# Fitting a minibinder to an archaeal nucleotidyltransferase

This site on an archaeal nucleotidyltransferase poses a mixed chemical problem. Greasy side chains lie among acidic and basic ones, and a strand offers backbone hydrogen bonds. A binder must cover the nonpolar surface while giving partners to the polar groups it takes out of water.

Target sequence: MRALMKKEVIEALKLIGRKLNDKGIKWMVVGGTSLALQGVDVESHDIDILTDKKGAFKIAELLKEYEVGPARFKRSKLFRSYLSEFEIKGVKVEVMGDLEAKMGGKWVRVKVIPHESVEVEGVEIPVSPLREQLKAYEMLGREKDEEKIRKIREKLEKCPHESWPE

Starting binder, 63 residues: QEDPNEPVARELTMGEFMRALRENNPEAFRAVRNGELLPGIDPRLLRATFRAFGLPPPEEEQQ

The two are predicted to dock like this:
Amino acid sequence: MRALMKKEVIEALKLIGRKLNDKGIKWMVVGGTSLALQGVDVESHDIDILTDKKGAFKIAELLKEYEVGPARFKRSKLFRSYLSEFEIKGVKVEVMGDLEAKMGGKWVRVKVIPHESVEVEGVEIPVSPLREQLKAYEMLGREKDEEKIRKIREKLEKCPHESWPE
Amino acid sequence: QEDPNEPVARELTMGEFMRALRENNPEAFRAVRNGELLPGIDPRLLRATFRAFGLPPPEEEQQ
């Protein structure tokens, strides 16, 4: 359940989904809100969206009335992304298009995989797969993440095996 | 200009990305792992990256 999600976050998610769905935009909610939506017992205060370059600019058009920071390319030595910021019902929303890191002298992009979704009061919200987030946490190897890792594993074990596309 | 004209070598899933980062860019991996603001890194971009992977933002480390 989403007992730890604020009402404002739920309302913001529904608004976002209604504006972005069925527009040909490749996007997914990532971060803590993605975990909370999938039943992991974590708090969610902000909404983080991963998309591609085209999606970043289309989202900025569709959410223009909530814009805090316009879509623009942010580049640093180690990371780069198209970033934009919005505030919806007091909830901070950040959109990352083509999130990339420098590796071995080359830019590598995080893949957007909007194949899994959660229905939020009638609105489909695409979410990052729990298995991928679990892998990332395991690679970090931080002791403070052990409880979260256990909670994610527990959710994945409720599905006896990898679900087959039906 | 800030155009992303530099080619992208590949796309990786979140788990593959984190493994590749550890193997091929230990400085960036430590920044993500430790929540550290490194010189020359845009703080908002680093913070957005933390949140994408479900990590606490750097200001939680400030107390």
């Amino acid at each position: 359940m989403r007992a730890l999600m604020k009402k404002e976050v739920i309302e913001a998610l529904k608004l976002i989904g209604r504006k972005l769905n069925d527009k040909g935009i490749k996007w997914m909610v990532v971060g803590g809100t993605s975990l909370a939506l999938q039943g992991v017992d974590v708090e969610s205060h902000d909404i983080d969206i991963l998309t591609d370059k085209k999606g970043a600019f289309k989202i900025a058009e569709l959410l223009k009335e909530y814009e805090v920071g316009p879509a623009r390319f942010k580049r640093s030595k180690l990371f780069r992304s198209y970033l934009s910021e919005f505030e919806i019902k007091g909830v901070k929303v950040e959109v990352m298009g083509d999130l990339e890191a420098k590796m071995g002298g080359k830019w590598v992009r995080v893949k957007v995989i909007p194949h899994e979704s959660v229905e939020v009061e009638g609105v489909e919200i695409p979410v990052s797969p729990l298995r991928e987030q679990l892998k990332a946490y395991e690679m970090l190897g931080r002791e403070k993440d052990e409880e979260k890792i256990r909670k994610i594993r527990e959710k994945l074990e409720k599905c006896p095996h990898e679900s087959w596309p039906e | 200009q800030e155009d992303p004209n530099e080619p992208v070598a590949r796309e990786l899933t979140m788990g593959e990305f984190m493994r590749a980062l550890r193997e091929n860019n230990p400085e960036a991996f430590r920044a993500v792992r430790n929540g550290e603001l490194l010189p020359g890194i845009d703080p908002r971009l680093l913070r957005a990256t933390f949140r994408a992977f479900g990590l606490p933002p750097p200001e939680e480390e400030q107390q």

The binder lays a short strand and three helices against the target. Each candidate modifies the best design so far, called the incumbent, and is compared with it. All structures and outcomes here are computational predictions, untested by experiment.

## 1. Positions 2 and 51

Changing glutamate 2 to lysine and arginine 51 to lysine leaves predicted affinity about the same. Neither residue at position 2 touches the target steadily. On the third helix, Lys51 keeps arginine's salt bridges to target Asp48 and Glu94 and adds Asp46, so either cation seems to serve. The starting design stays.

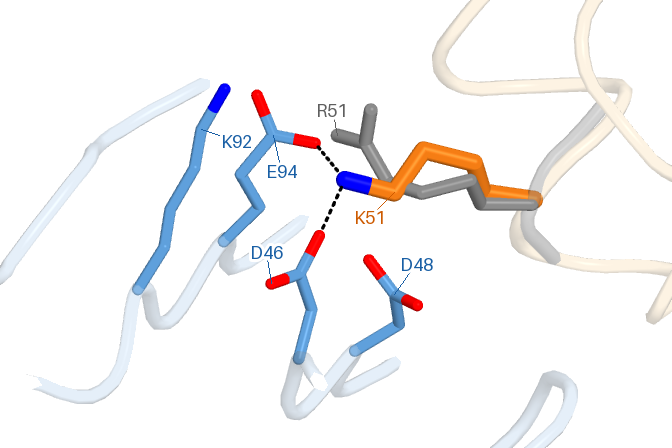
Arginine 51 (gray) to lysine (orange), with target Asp46, Asp48, Lys92 and Glu94 in blue. Dashes in these pictures mark polar contacts in a single prediction; the text counts only contacts that most of the models share.

## 2. Positions 21 and 45

Leucine 21 to valine, with leucine 45 to glutamate, is expected to reduce affinity. Val21, in the first helix, still meets target Met103. Glu45, in the third, hydrogen-bonds to target Ser81 but brings a charge against Phe79, where leucine offered a nonpolar surface. Either change could be responsible, and both are dropped.

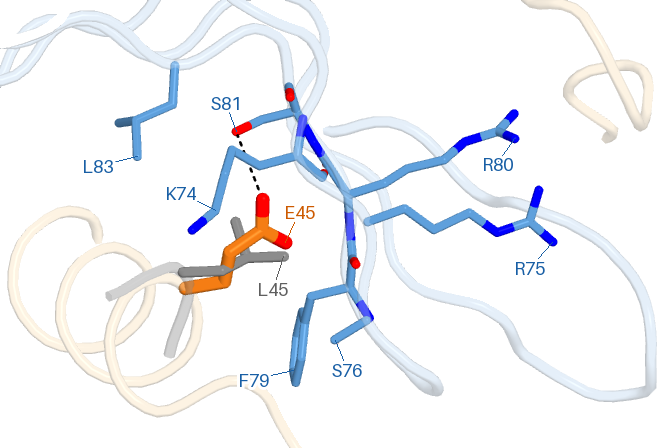
Leucine 45 to glutamate, near target Phe79, Arg80 and Ser81.

## 3. Position 41

With isoleucine 41 changed to phenylalanine, predicted affinity holds level. This loop residue keeps its contact with target Leu78 and now reaches Phe79, but the added contact brings no evident benefit. The incumbent stands.

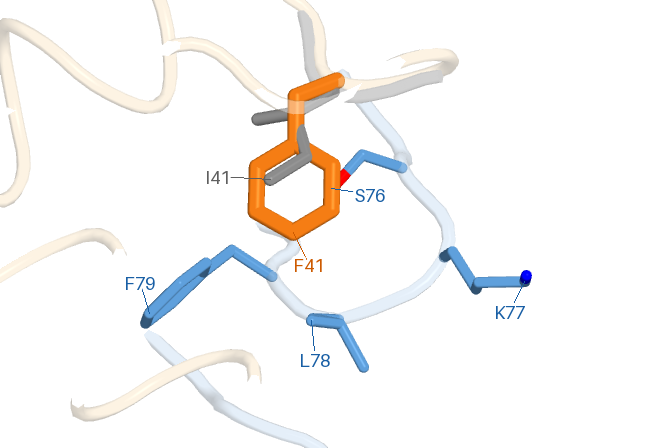
Isoleucine 41 to phenylalanine, beside target Leu78 and Phe79.

## 4. Position 25

Asparagine 25 to alanine has little effect on the complex's predicted stability. The loop gives up a hydrogen bond to the backbone of target Lys102 and rests against Met103 instead. That bond appears dispensable, though the change is not kept.

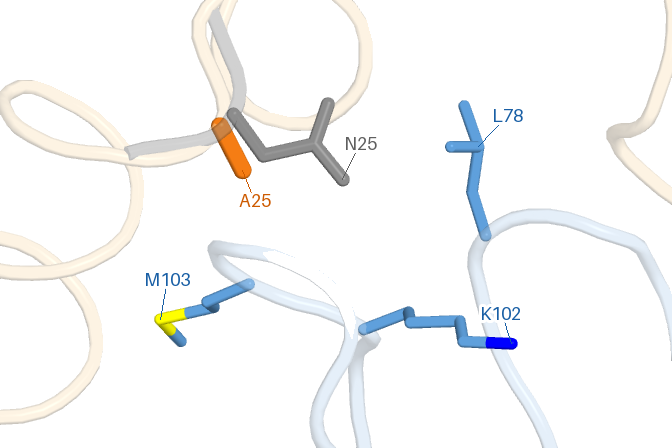
Asparagine 25 to alanine, near target Lys102 and Met103.

## 5. Position 33

Arginine 33 to lysine is expected to leave affinity much as it is. From the second helix, lysine still hydrogen-bonds to the backbone of target Leu140 and lies against Leu140 and Arg142, losing a hydrogen bond to the latter. The two cations look interchangeable, and arginine stays.

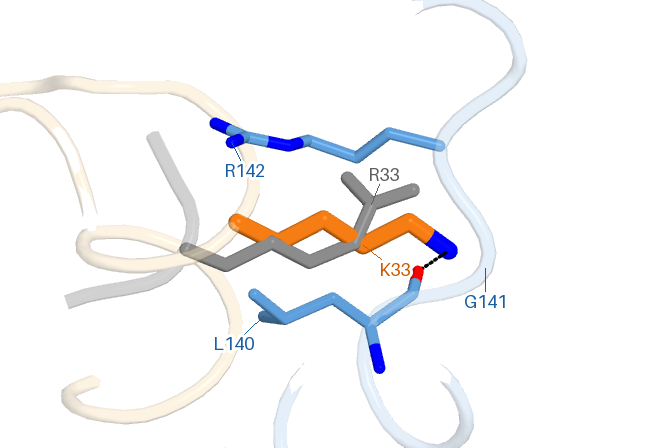
Arginine 33 to lysine, with target Leu140, Gly141 and Arg142.

## 6. Position 2

Changing glutamate 2 to aspartate makes no appreciable difference to predicted affinity. Neither acid finds a lasting partner on the target from this loop near the binder's N terminus. The incumbent is retained.

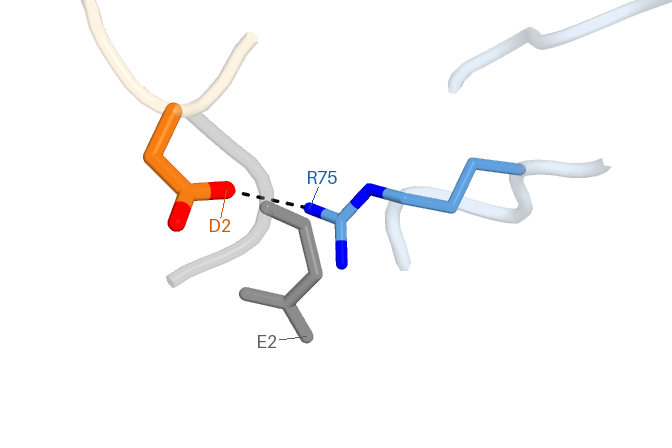
Glutamate 2 to aspartate, with target Arg75 and the old binder laid onto the new pose.

## 7. Position 17

Phenylalanine 17 to alanine is predicted to destabilize the complex severely. From the first helix, the ring nestles among target Ala101, Met103, Val108, Arg109 and Val110. With only a methyl group there, no reliable binding arrangement emerges, which suggests that the ring anchors the interface. Phenylalanine stays.

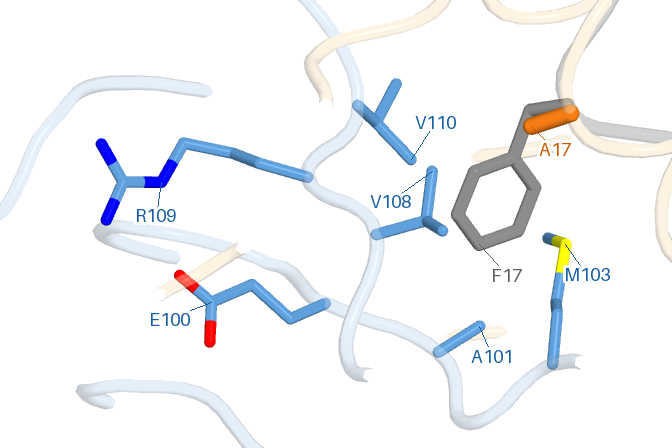
Phenylalanine 17 to alanine, among target Ala101, Met103, Val108 and Val110.

## 8. Positions 2 and 32

Glutamate 2 to aspartate, together with valine 32 to leucine, is expected to enhance affinity. Asp2 now forms a salt bridge with target Lys53, though close to the like-charged Asp98. In the second helix, Val32 rested on target Phe79, whereas Leu32 only grazes Phe79, Leu140 and Arg142.

Aspartate alone was neutral, which points to leucine or to the combination, but leucine's faint contacts do not explain the gain. This candidate becomes the incumbent.

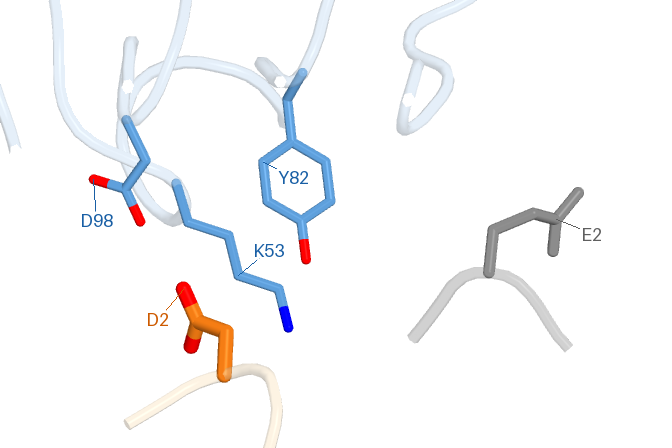
Glutamate 2 to aspartate, with target Lys53, Tyr82 and Asp98 and the old binder laid onto the new pose.

## 9. Position 53

Predicted affinity decreases when phenylalanine 53 is changed to histidine. Both rings reach from the third helix to target Ala136. Histidine is smaller and more polar, and probably pays more to leave water for this nonpolar spot. It is not adopted.

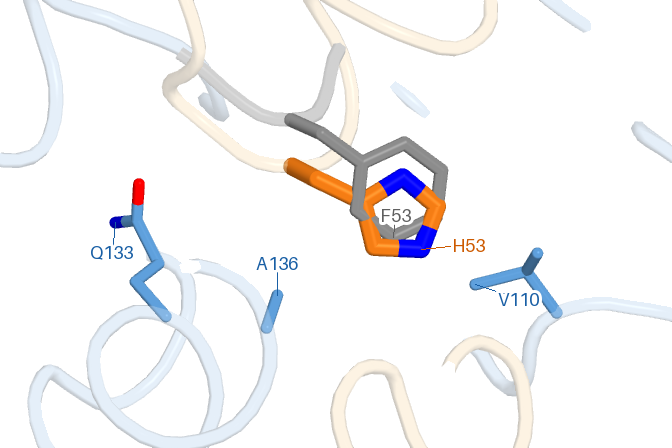
Phenylalanine 53 to histidine, near target Val110, Gln133 and Ala136.

## 10. Positions 15 and 21

Glycine 15 to alanine, paired with leucine 21 to valine, is predicted to destabilize the complex. Ala15 keeps the backbone hydrogen bond to target Glu132 and adds a methyl against Glu132 and Lys135. Val21 still touches target Met103, but binder Phe17 no longer does. Crowding at 15 or poorer packing at 21 could be the cause, and neither change is kept.

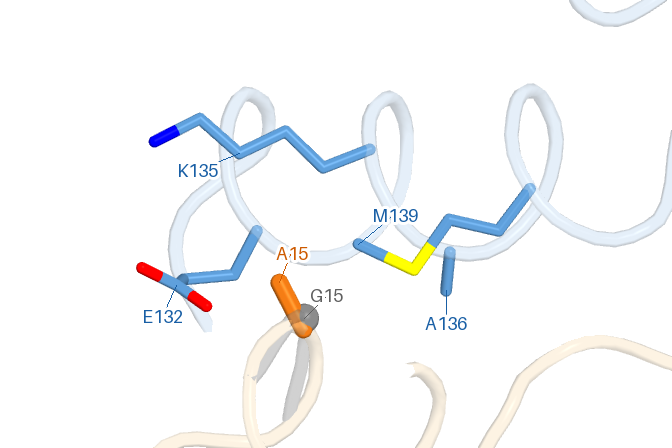
Glycine 15 to alanine, facing target Glu132 and Lys135.

## 11. Position 17

Changing phenylalanine 17 to glutamate is expected to reduce affinity. Glutamate reaches target Met103, Val108 and Val110 but loses Ala101 and Arg109. Its longer chain may fill some space that alanine left empty, yet a carboxylate is a poor match for this greasy pocket. The incumbent remains.

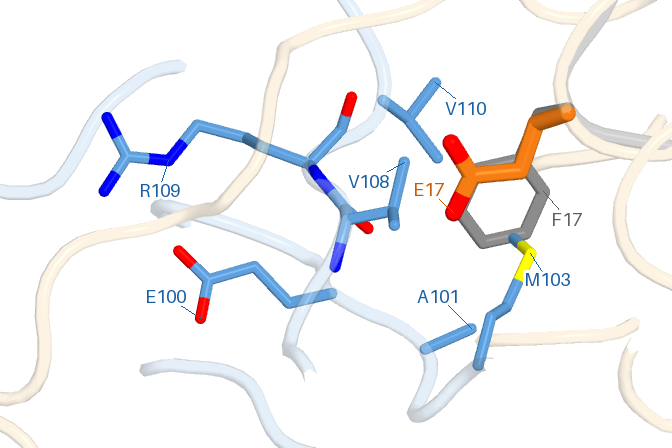
Phenylalanine 17 to glutamate, among target Met103, Val108 and Val110.

## 12. Positions 32 and 41

With leucine 32 to valine and isoleucine 41 to leucine, predicted affinity decreases. Val32 returns to target Phe79, while position 41 keeps Leu78 and trades Ser76 for Phe79. The loss fits a preference for leucine at 32, although Leu41 may contribute. Both changes are discarded.

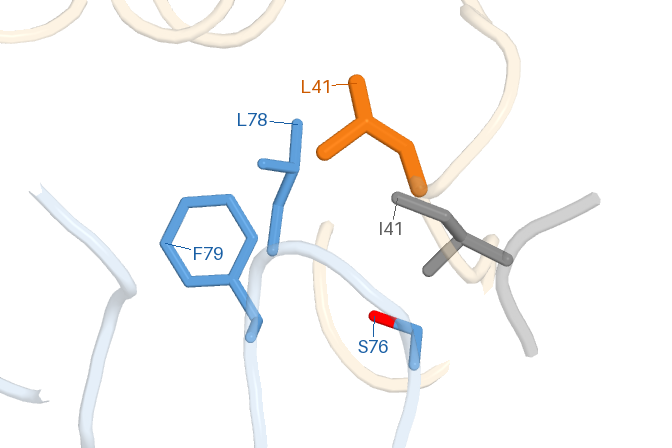
Isoleucine 41 to leucine, beside target Ser76, Leu78 and Phe79.

## 13. Position 15

Glycine 15 to leucine is predicted to destabilize the complex. Leucine leans on target Lys135, and the hydrogen bonds to target Glu132 from both this backbone and binder Thr13 disappear. The start of the first helix probably has little room for a side chain, which would also fit the alanine candidate. Glycine stays.

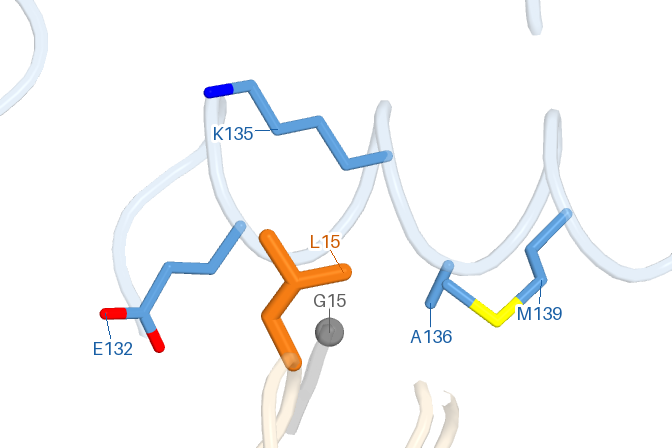
Glycine 15 to leucine, facing target Glu132 and Lys135.

## 14. Position 41

Isoleucine 41 to tryptophan is expected to enhance affinity. Isoleucine touched target Ser76 and Leu78, while the indole covers Ser76 and Phe79. Binder Phe17 also gains contact with Phe79, and binder Ala28 with Leu78. Phenylalanine reached Phe79 without benefit, so the broader ring may help by settling the surrounding packing. This candidate is the new incumbent.

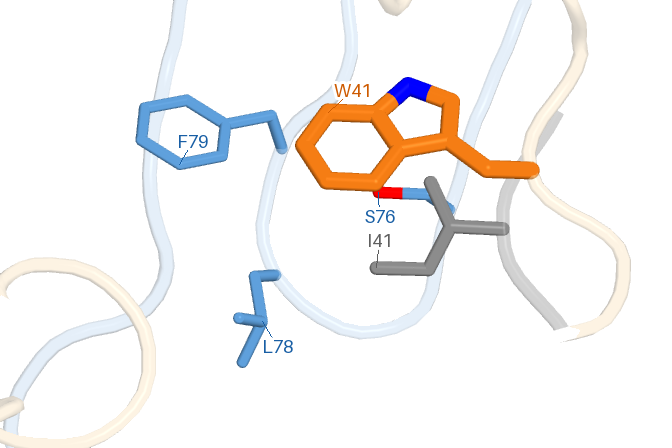
Isoleucine 41 to tryptophan, beside target Ser76, Leu78 and Phe79.

## 15. Position 33

Predicted affinity is essentially unchanged by arginine 33 to serine. Serine keeps a hydrogen bond to the backbone of target Leu140, but loses the one to Gly141 and the packing against Leu140 and Arg142. Neither length nor positive charge seems necessary here. The incumbent holds.

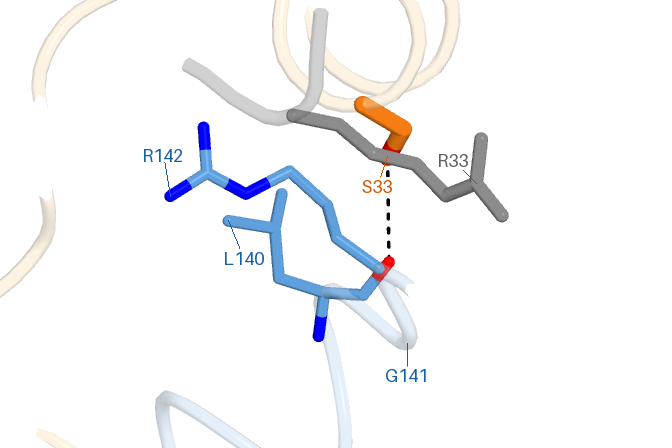
Arginine 33 to serine, with target Leu140, Gly141 and Arg142.

## 16. Position 4

Proline 4 to isoleucine is predicted to leave the complex about as stable. Proline lies against target Phe73, whereas isoleucine just brushes Arg80. This loop contact seems to contribute little, and the change is not carried forward.

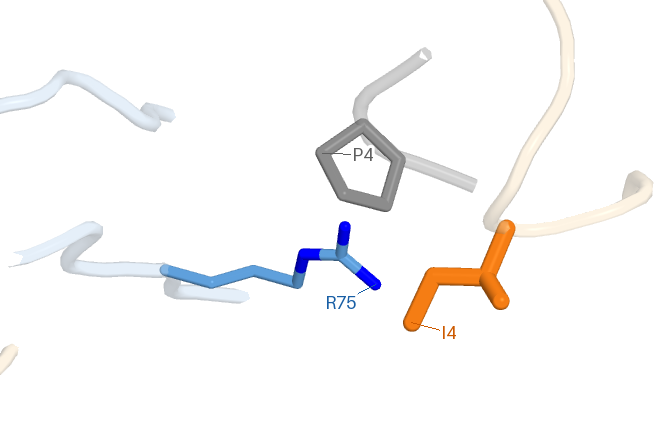
Proline 4 to isoleucine, with target Arg75 and the old binder laid onto the new pose.

## 17. Position 19

Changing arginine 19 to tryptophan is expected to be neutral for affinity. Both side chains extend from the first helix onto target Met139. The indole finds no additional partner, and arginine's hydrocarbon stem may already suffice. Arginine stays.

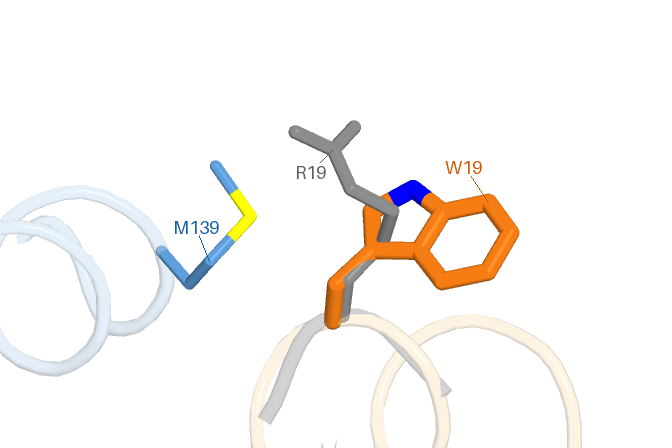
Arginine 19 to tryptophan, against target Met139.

## 18. Positions 11 and 33

Glutamate 11 to threonine, with arginine 33 to glutamate, is expected to reduce affinity. On the binder's strand, Thr11 still contacts target Arg109 and Lys111 but loses the salt bridge to Arg109. Glu33 scarcely meets target Leu140 and Arg142, and lacks the hydrogen bond to the Leu140 backbone that arginine, lysine and serine all made. Either loss could matter, and the pair is rejected.

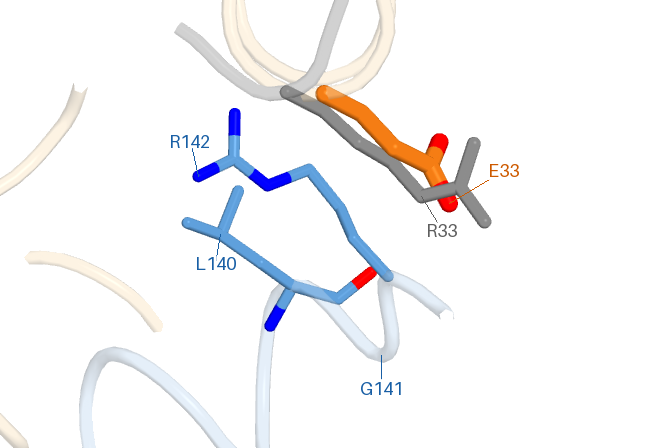
Arginine 33 to glutamate, with target Leu140, Gly141 and Arg142.

## 19. Position 10

With arginine 10 changed to glutamate, predicted affinity increases. This strand residue keeps its backbone pairing with target Arg109 and gains a salt bridge to Lys106. An acid probably complements this lysine- and arginine-rich stretch better than another cation does. The candidate becomes the incumbent.

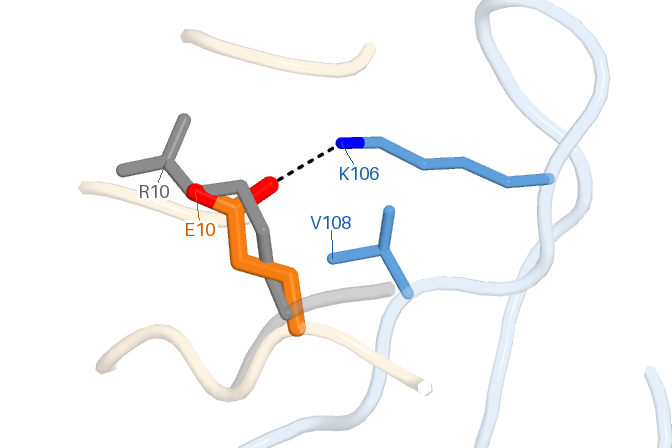
Arginine 10 to glutamate, near target Lys106 and Val108.

## The resulting design

The best design overall carries glutamate 2 to aspartate, arginine 10 to glutamate, valine 32 to leucine and isoleucine 41 to tryptophan. Its interface is modelled with confidence, and its predicted affinity is far above that of the start. Leu32 and Trp41 both now rest on target Leu78, so tryptophan's earlier contact with Phe79 does not appear essential.

Final sequence: QDDPNEPVAEELTMGEFMRALRENNPEAFRALRNGELLPGWDPRLLRATFRAFGLPPPEEEQQ

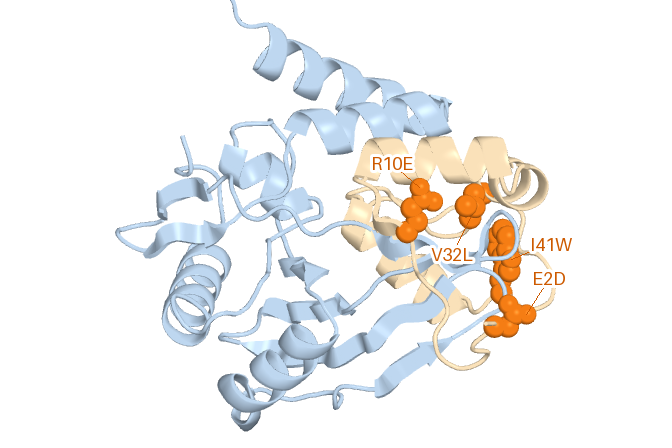
The final complex, with the target pale blue, the binder pale orange and side chains that differ from the start as orange spheres.

## What this target wants from a binder

The predictions favor a nonpolar center, with binder Phe17 in the pocket around target Met103, Val108 and Val110, and binder Phe53 against target Ala136. Beside target Leu78 and Phe79, they favor tryptophan at binder position 41 and probably leucine at 32. Keeping binder Leu21 and Leu45 is prudent, though each was changed only as part of a pair.

Among polar contacts, they favor a binder strand paired with target Arg109 and Lys111, carrying glutamate at 10 and perhaps at 11. Glycine at binder position 15 lets the helix hydrogen-bond to target Glu132. Either arginine or lysine at 51 suits the target's Asp48 and Glu94. Binder positions 2, 4, 19 and 25 look tolerant, as does 33 among residues that keep the bond to the target's Leu140 backbone.

The predictions argue against shrinking or charging binder position 17, making 53 more polar and adding bulk at 15. Acids at 33 and 45 are also suspect, on less direct evidence.